Substitutions in a nanobody against a Staphylococcus epidermidis DUF7659 family protein

Target sequence: MEKTIAEMKERHREEINNLPMAFAFNNKQLQEGLEKLSASKDEVVGIGAGGFMKKEDVHLLNDTLLRHEKELKLLKNN

Starting nanobody sequence: QVQLVETGGGLVQAGGSLRLSCAASGRSISIYHMAWFRQAPGTEREFVALILYYGRTYYADSVKGRFVISRDNDKNMAYLQMNSLKSEDTAIYYCGAESPYVGKFEGVSEAMAYWGQGTQVTVSS

Computed backbone of the complex, before any changes:
Amino acid sequence: MEKTIAEMKERHREEINNLPMAFAFNNKQLQEGLEKLSASKDEVVGIGAGGFMKKEDVHLLNDTLLRHEKELKLLKNN
Amino acid sequence: QVQLVETGGGLVQAGGSLRLSCAASGRSISIYHMAWFRQAPGTEREFVALILYYGRTYYADSVKGRFVISRDNDKNMAYLQMNSLKSEDTAIYYCGAESPYVGKFEGVSEAMAYWGQGTQVTVSS
Repeated sequence: MEKTIAEMKERHREEINNLPMAFAFNNKQLQEGLEKLSASKDEVVGIGAGGFMKKEDVHLLNDTLLRHEKELKLLKNN
Repeated sequence: QVQLVETGGGLVQAGGSLRLSCAASGRSISIYHMAWFRQAPGTEREFVALILYYGRTYYADSVKGRFVISRDNDKNMAYLQMNSLKSEDTAIYYCGAESPYVGKFEGVSEAMAYWGQGTQVTVSS
């Protein structure tokens, strides 16, 4: 576990940046996003703001956000 | 309800820089994705930049490397730093906000639930 909040937030940002998601506001971006995720349109769910993920991967986002919340809480209490 | 107000637009020479601000009220933006879109006369509104509530950013190809979106949740602000401005960047710029959700993917659409009234950016050659 990191010693400072700043170091922890840096790792948290990197972990979010590596999650398997894509964003599209036009058809070109949609095609590129689906290719990036190796998914068809029927295999994805929306996550807001033009974002989408494979249905099977949504738990990665939710689990990561929950873990980040817990880690920040723990560091703050020490 | 989130209300959004853009400021910072104006007239600027090509090659110059401008920073747009989006002040939010009614709710904290800490749980909202924030975005900038723009619209030139006679065109449809087009995506410029997105910053997710957890910090991941996305840019339109036309602005990558020149524009930077950011947020300050404590001040309830989002920003768009625009560098190396070109005449084709001339448009009304709109700040948008939408809370995250998991739901059916409906294909490509305008994805923001809330919009500001816009601020004009004019780039002279």

The site centred on a target strand, Val45 to Gly48, and the turn at Ala49 and Gly50. Nearby lay the target's Phe23, Phe25 and Phe52, and helices bearing Ile16, Asn17, Val58, Leu61 and Leu65. Numbering is sequential along each chain, not by an antibody scheme, and every substitution is in the binder. All structures and binding changes came from computational prediction, and none was measured at the bench.

Round 1 combined p.Leu50Ile in CDR2 with p.Glu98Leu, p.Tyr101Ala and p.Gly103His in CDR3. Leu50 had rested on target Phe23 and Phe25, and Tyr101 on Gly48, while Glu98 and Gly103 hydrogen-bonded to the target backbone at Ala49 and Gly46, respectively. In the prediction, the set appeared to compromise binding severely, and the starting design remained the incumbent. No reliable complex emerged, so the contacts could not explain the loss.

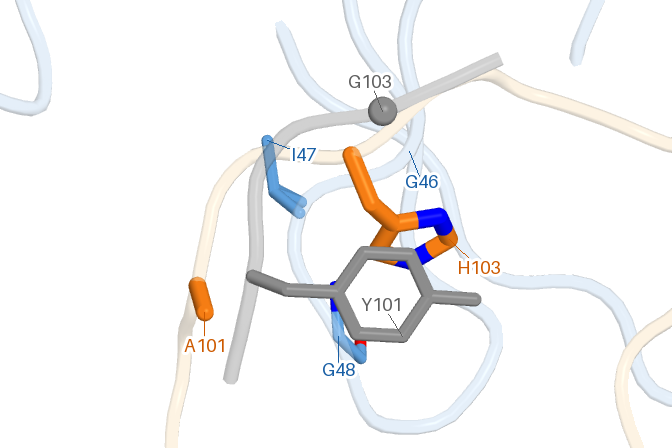
Binder p.Gly103His and p.Tyr101Ala beside target Gly46, Ile47 and Gly48, with old side chains gray, new ones orange and target residues blue. Each close-up shows one of several predicted models, with close polar atoms joined by dashes; only those that persist from model to model count as bonds in the text.

Round 2 tried p.Tyr53Phe and p.Arg56Lys in CDR2 with p.Gly103Val and p.Ser109Gly in CDR3. Arg56 had hydrogen-bonded to the backbone of target Ile16 and Leu19, and Gly103 to Gly46; Tyr53 and Ser109 only grazed the target. The predicted interaction suffered, and the variant was dropped. Its placement was uncertain. Lysine may have been unable to reproduce arginine's hydrogen bonds, but no substitution was isolated.

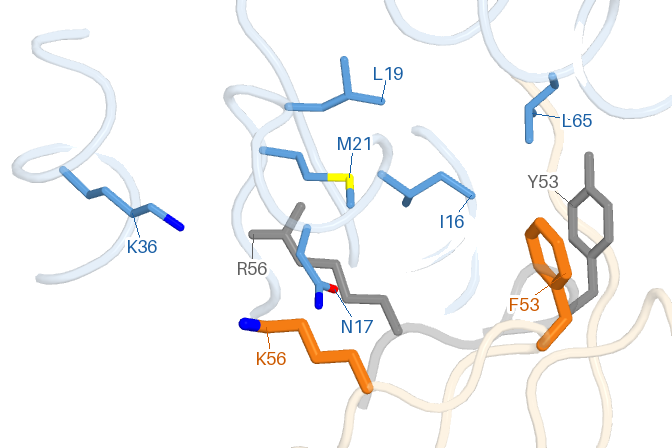
Binder p.Arg56Lys and p.Tyr53Phe with target Ile16, Asn17, Leu19 and Leu65.

Round 3 paired p.His33Asn in CDR1 with p.Met112Glu in CDR3. Both old residues had touched target Ala49, and His33 also met Gly48. The pair sharply reduced modelled binding and was discarded. No dependable pose was found; a charged glutamate may have been a poor neighbour for the small, nonpolar Ala49.

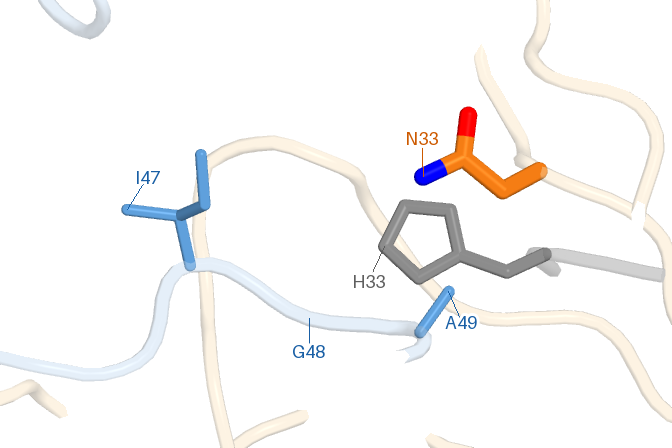
Binder p.His33Asn with target Ile47, Gly48 and Ala49.

Round 4 introduced p.Tyr54Trp in CDR2 and p.Phe105Tyr in CDR3. Tyr54 had contacted target Ile16, Leu61 and Leu65, while Phe105 sat among target Leu30, Lys41, Val44, Val45, Gly46 and Phe52. In predicted binding this was an improvement, and it became the incumbent. Trp54 lay against target Ile16 and Met21 and hydrogen-bonded to Asn17, whereas Tyr105 kept the same neighbours. The indole's broad face and NH donor plausibly suited this partly polar helix, although either substitution could have contributed.

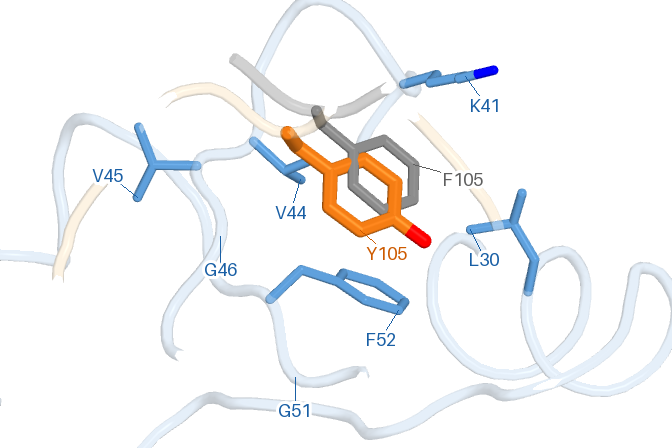
Binder p.Phe105Tyr with target Leu30, Lys41, Val45 and Phe52.

Round 5 tested p.His33Phe, p.Tyr105Phe and, also in CDR3, p.Val108Ala. His33 had touched target Ala49, Tyr105 the patch around Phe52, and Val108 target Phe25, Asn26 and Leu30. Given these substitutions, the binder was expected to bind worse, so the incumbent stayed. Phe33 added target Gly48, but Phe105 lost Lys41 and Ala108 lost Leu30. Thinner CDR3 packing may have outweighed the added contact.

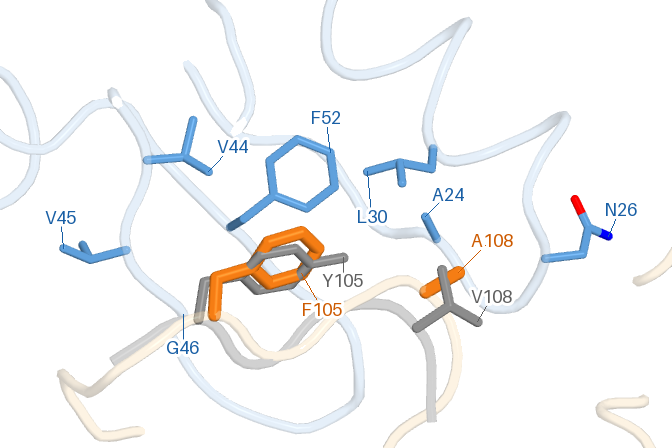
Binder p.Tyr105Phe and p.Val108Ala with target Asn26, Leu30, Gly46 and Phe52.

Round 6 made p.Leu50Met and p.Tyr105Val. Leu50 had leaned on target Phe23 and Phe25, and Tyr105 on the patch including Leu30, Gly46 and Phe52. The incumbent was predicted to remain much the better binder. The variant could not be placed reliably, perhaps because valine was too short to cover the surface that a ring had occupied.

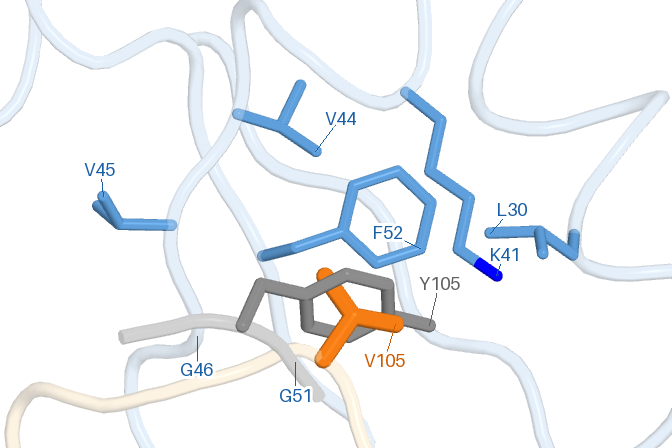
Binder p.Tyr105Val with target Leu30, Lys41, Gly46 and Phe52.

Round 7 brought together p.Tyr58Phe in CDR2 with p.Val108Ala and p.Ala111Ser in CDR3. Tyr58 had met target Phe23, Val108 target Phe25, Asn26 and Leu30, and Ala111 target Phe25 and Ala49. By the computation, the trio appeared to boost binding, and all three were carried forward. Phe58 reached both Phe23 and Phe25, Ala108 kept only Phe25, and Ser111 hydrogen-bonded to the Ala49 backbone as binder Glu98 lost its bond there. Better aromatic packing and the new hydroxyl may have compensated for the contacts given up.

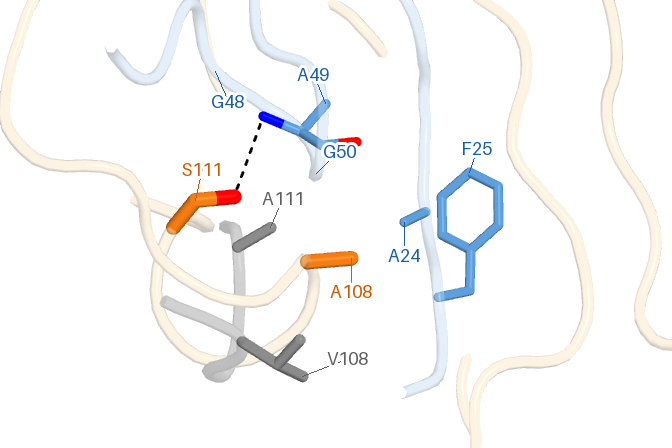
Binder p.Val108Ala and p.Ala111Ser with target Phe25, Ala49 and Gly50, the old binder laid onto the new pose.

Round 8 applied p.Gly103Leu and p.Ser111Pro, whose old residues had hydrogen-bonded to the target backbone at Gly46 and Ala49. The modelled interaction suffered badly, and neither was kept. There was no trustworthy pose. Proline has neither a hydroxyl nor a backbone NH, so it probably removed the bond to Ala49, and leucine may also have strained the loop.

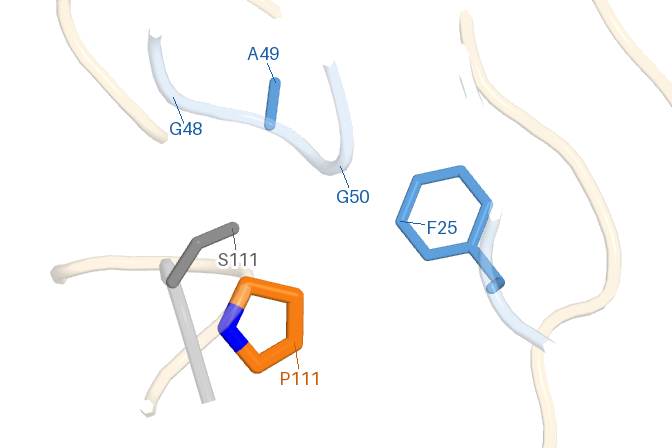
Binder p.Ser111Pro with target Phe25, Gly48, Ala49 and Gly50.

Round 9 coupled p.Leu52Arg in CDR2 with p.Tyr105Phe. Leu52 had rested against target Phe23, and Tyr105 against target Leu30, Gly46 and Gly50 to Phe52. Relative to the incumbent, this greatly reduced predicted binding and was set aside. No clear binding mode emerged. Since earlier designs had docked with Phe105, the likelier cause was a charge introduced into the nonpolar contact with Phe23.

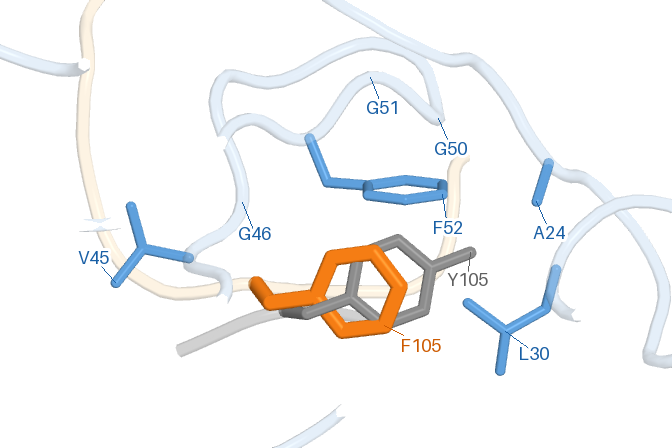
Binder p.Tyr105Phe with target Leu30, Gly46, Gly50 and Phe52.

Round 10 joined p.His33Phe to p.Pro100Leu in CDR3. His33 had contacted target Ala49, while Pro100 scarcely reached Ile47. For computed binding, this was a large improvement, and the variant became the incumbent. Phe33 covered target Gly48 and Ala49, Leu100 met Ile47 and Leu61, and binder Tyr101 gained packing against Ile47. Leucine probably extended the hydrophobic interface toward the helix, and a flat ring may have suited the exposed backbone at Gly48. Their shares of the gain were not separated.

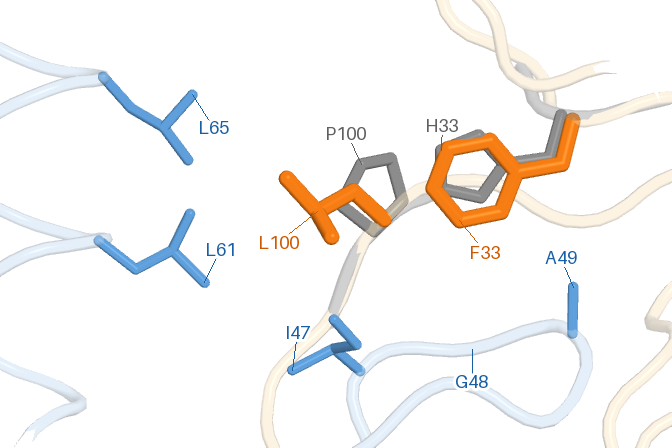
Binder p.His33Phe and p.Pro100Leu with target Ile47, Gly48, Ala49 and Leu61.

Round 11 altered CDR3 with p.Glu98Thr, p.Tyr101Ser, p.Val102Ile and p.Gly107Ser. Glu98 and Gly107 had only skimmed the target's turn. Tyr101 had lain on target Ile47 and Gly48, pairing backbones with Ile47, and Val102 had touched target Val45 and Val58. With these substitutions the binder was expected to bind better, and all four were retained. Thr98 settled against Ala49, Ser101 kept the backbone bond, and Ile102 additionally reached target Leu61, while Ser107 stayed peripheral. Isoleucine's extra carbon may have helped, and the strand pairing apparently did not need tyrosine's ring.

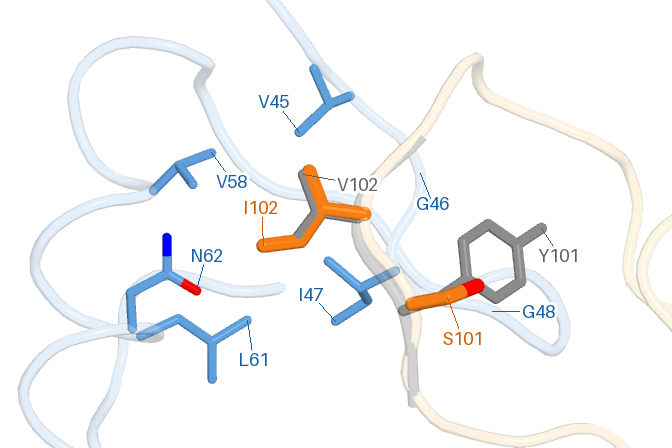
Binder p.Val102Ile and p.Tyr101Ser with target Val45, Ile47, Val58 and Leu61.

Round 12 examined p.Ser99Arg and p.Tyr105Phe in CDR3. Ser99 had brushed target Ile47 and Gly48, and Tyr105 had covered target Gly46, Gly50 and Phe52. The incumbent was roughly matched in predicted binding and stayed in place. Arg99 remained marginal, while Phe105 kept the ring's contacts and added target Leu30 and Gly51. This suggested that the ring mattered more than its hydroxyl in this background.

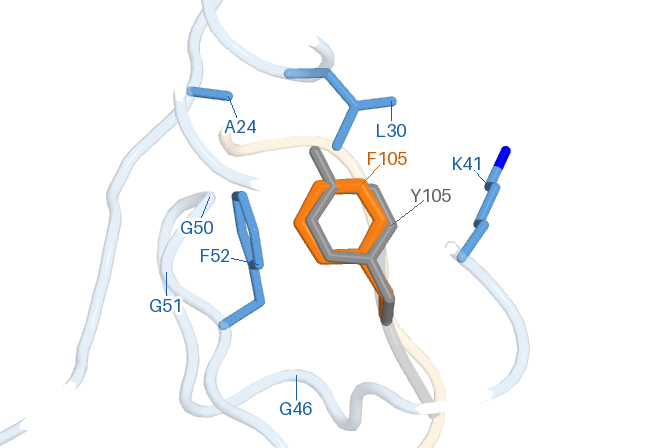
Binder p.Tyr105Phe with target Leu30, Gly46, Gly50, Gly51 and Phe52.

Round 13 placed p.Gly103Lys and p.Lys104Ile side by side in CDR3. Gly103 had paired backbones with target Gly46, which Lys104 hardly touched. In the model the pair appeared about neutral, and it was not adopted. Lys103 preserved the bond and Ile104 stayed at the margin, though binder Ile102 lost target Leu61. Glycine therefore seemed dispensable here; earlier losses involving position 103 could have reflected the particular replacements or their companions.

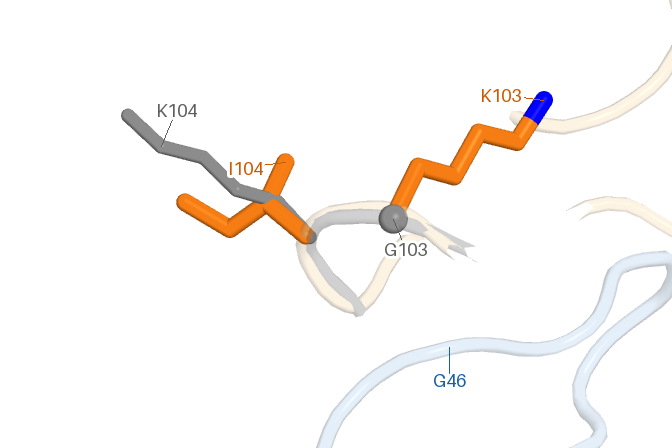
Binder p.Gly103Lys and p.Lys104Ile with target Gly46.

Round 14 comprised p.Phe58Met, p.Ser99Asp, p.Leu100Ser and p.Ser101Phe. Phe58 had contacted target Phe23 and Phe25, and Leu100 target Leu61 and Leu65; Ser101 had bonded to Ile47, which Ser99 grazed. The predicted interaction suffered heavily, leaving the incumbent unchanged. Met58 retained both aromatic partners, but Asp99 made no lasting contact, Ser100 left the helix, and Phe101 lacked the backbone bond. Losing hydrophobic packing and strand pairing together was the likely explanation.

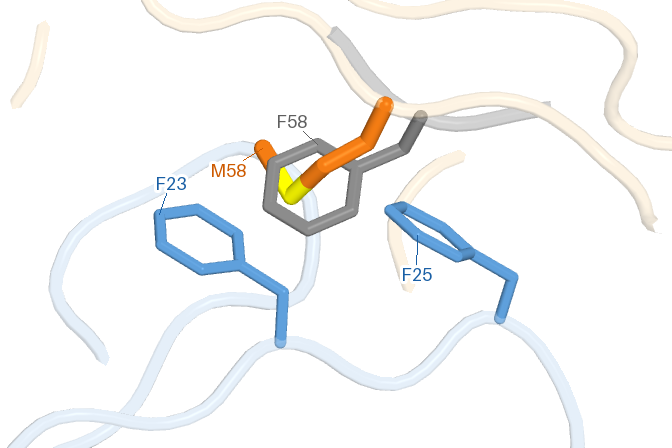
Binder p.Phe58Met with target Phe23 and Phe25.

Round 15 combined p.Trp54Met, p.Phe58Lys, p.Ser99Ile and p.Glu106His. Trp54 had lain against target Arg13 and Ile16 and bonded to Asn17, Phe58 had met the target's phenylalanine pair, and the two CDR3 residues were peripheral. The variant greatly reduced computed binding and was dropped. Met54 kept the packing without the hydrogen bond, Lys58 still lay on Phe23 and Phe25, and Ile99 and His106 made little or no contact. The missing bond and a charge on the aromatic patch may both have been costly.

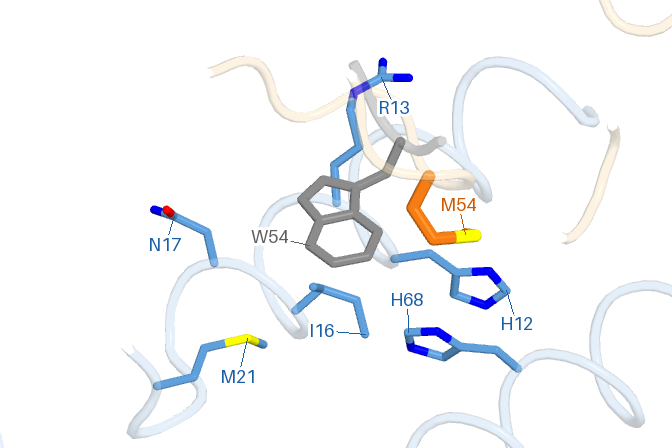
Binder p.Trp54Met with target Arg13, Ile16 and Asn17.

Round 16 tried p.Ser101Val and p.Ser111Trp. Ser101 had paired with target Ile47, while Ser111 had touched target Gly48 and bonded to the Ala49 backbone. In modelled binding this was a long step backward, and it was not kept. Val101 preserved the pairing. Trp111 contacted target Phe25, Ala49 and Gly50 without the hydrogen bond, and binder Ala108 lost Phe25 and Ala49. The bulky indole probably displaced its neighbour from a space suited to small residues.

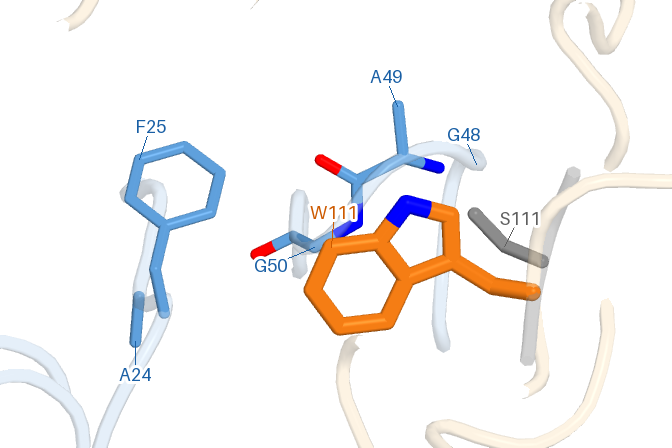
Binder p.Ser111Trp with target Phe25, Gly48, Ala49 and Gly50.

Round 17 tested p.Phe58Asp, p.Gly103Ile and p.Tyr105Arg. Phe58 had rested on target Phe23 and Phe25, Gly103 had bonded to target Gly46, and Tyr105 had covered target Gly46, Gly50 and Phe52. The incumbent was predicted to remain by far the better binder. With no credible pose to inspect, the cause was uncertain, but exchanging two packed rings for charged groups plausibly weakened both patches.

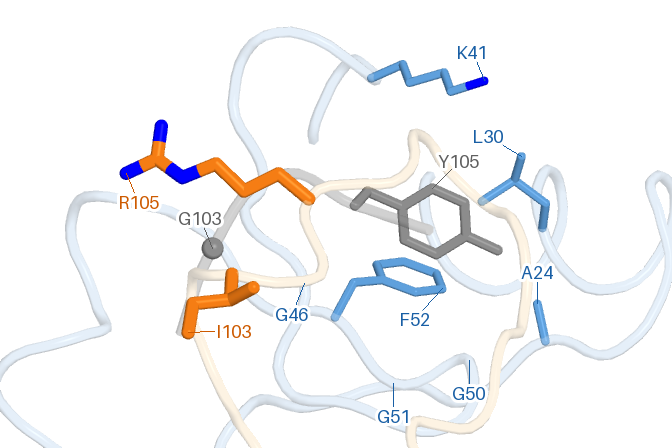
Binder p.Tyr105Arg and p.Gly103Ile with target Gly46, Gly50 and Phe52, the variant laid onto the earlier design's pose.

The best design overall came from round 11 and was predicted to bind far better than the start, with a confidently modelled interface. It carried p.His33Phe, p.Tyr54Trp, p.Tyr58Phe, p.Glu98Thr, p.Pro100Leu, p.Tyr101Ser, p.Val102Ile, p.Phe105Tyr, p.Gly107Ser, p.Val108Ala and p.Ala111Ser.

Final nanobody sequence: QVQLVETGGGLVQAGGSLRLSCAASGRSISIYFMAWFRQAPGTEREFVALILYWGRTFYADSVKGRFVISRDNDKNMAYLQMNSLKSEDTAIYYCGATSLSIGKYESASESMAYWGQGTQVTVSS

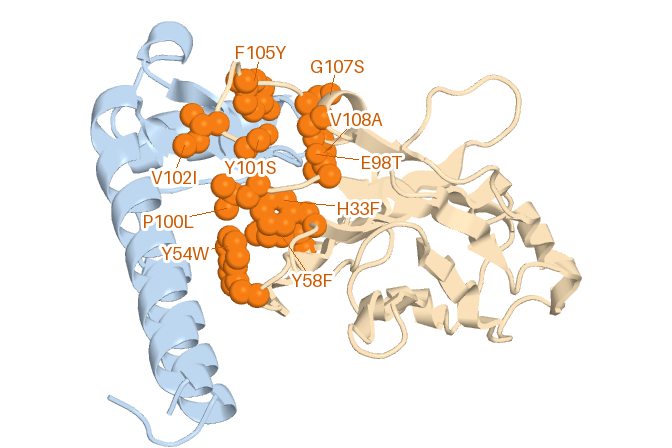
The whole final complex, with the target pale blue, the binder pale orange and side chains that differ from the start as orange spheres.

The predictions favored a CDR3 whose backbone at 101 and 103 paired with target Ile47 and Gly46, with aliphatic side chains at 100 and 102 reaching target Val45, Val58, Leu61 and Leu65. Around the target's turn, they favored binder phenylalanine at 33, tyrosine or phenylalanine at 105, and small residues at 98, 108 and 111, with Ser111 bonding to Ala49. In CDR2, they favored leucines at 50 and 52 and phenylalanine at 58 against the target's Phe23 and Phe25 patch, and tryptophan at 54 to pack on target Ile16 while bonding to Asn17.

Because substitutions always came in groups, these preferences remained inferences. The predictions argued against charge at binder positions 52, 58, 105 and 112, loss of the ring at 105, proline or bulk at 111, and changes that broke the strand pairing or withdrew Leu100 from the helix.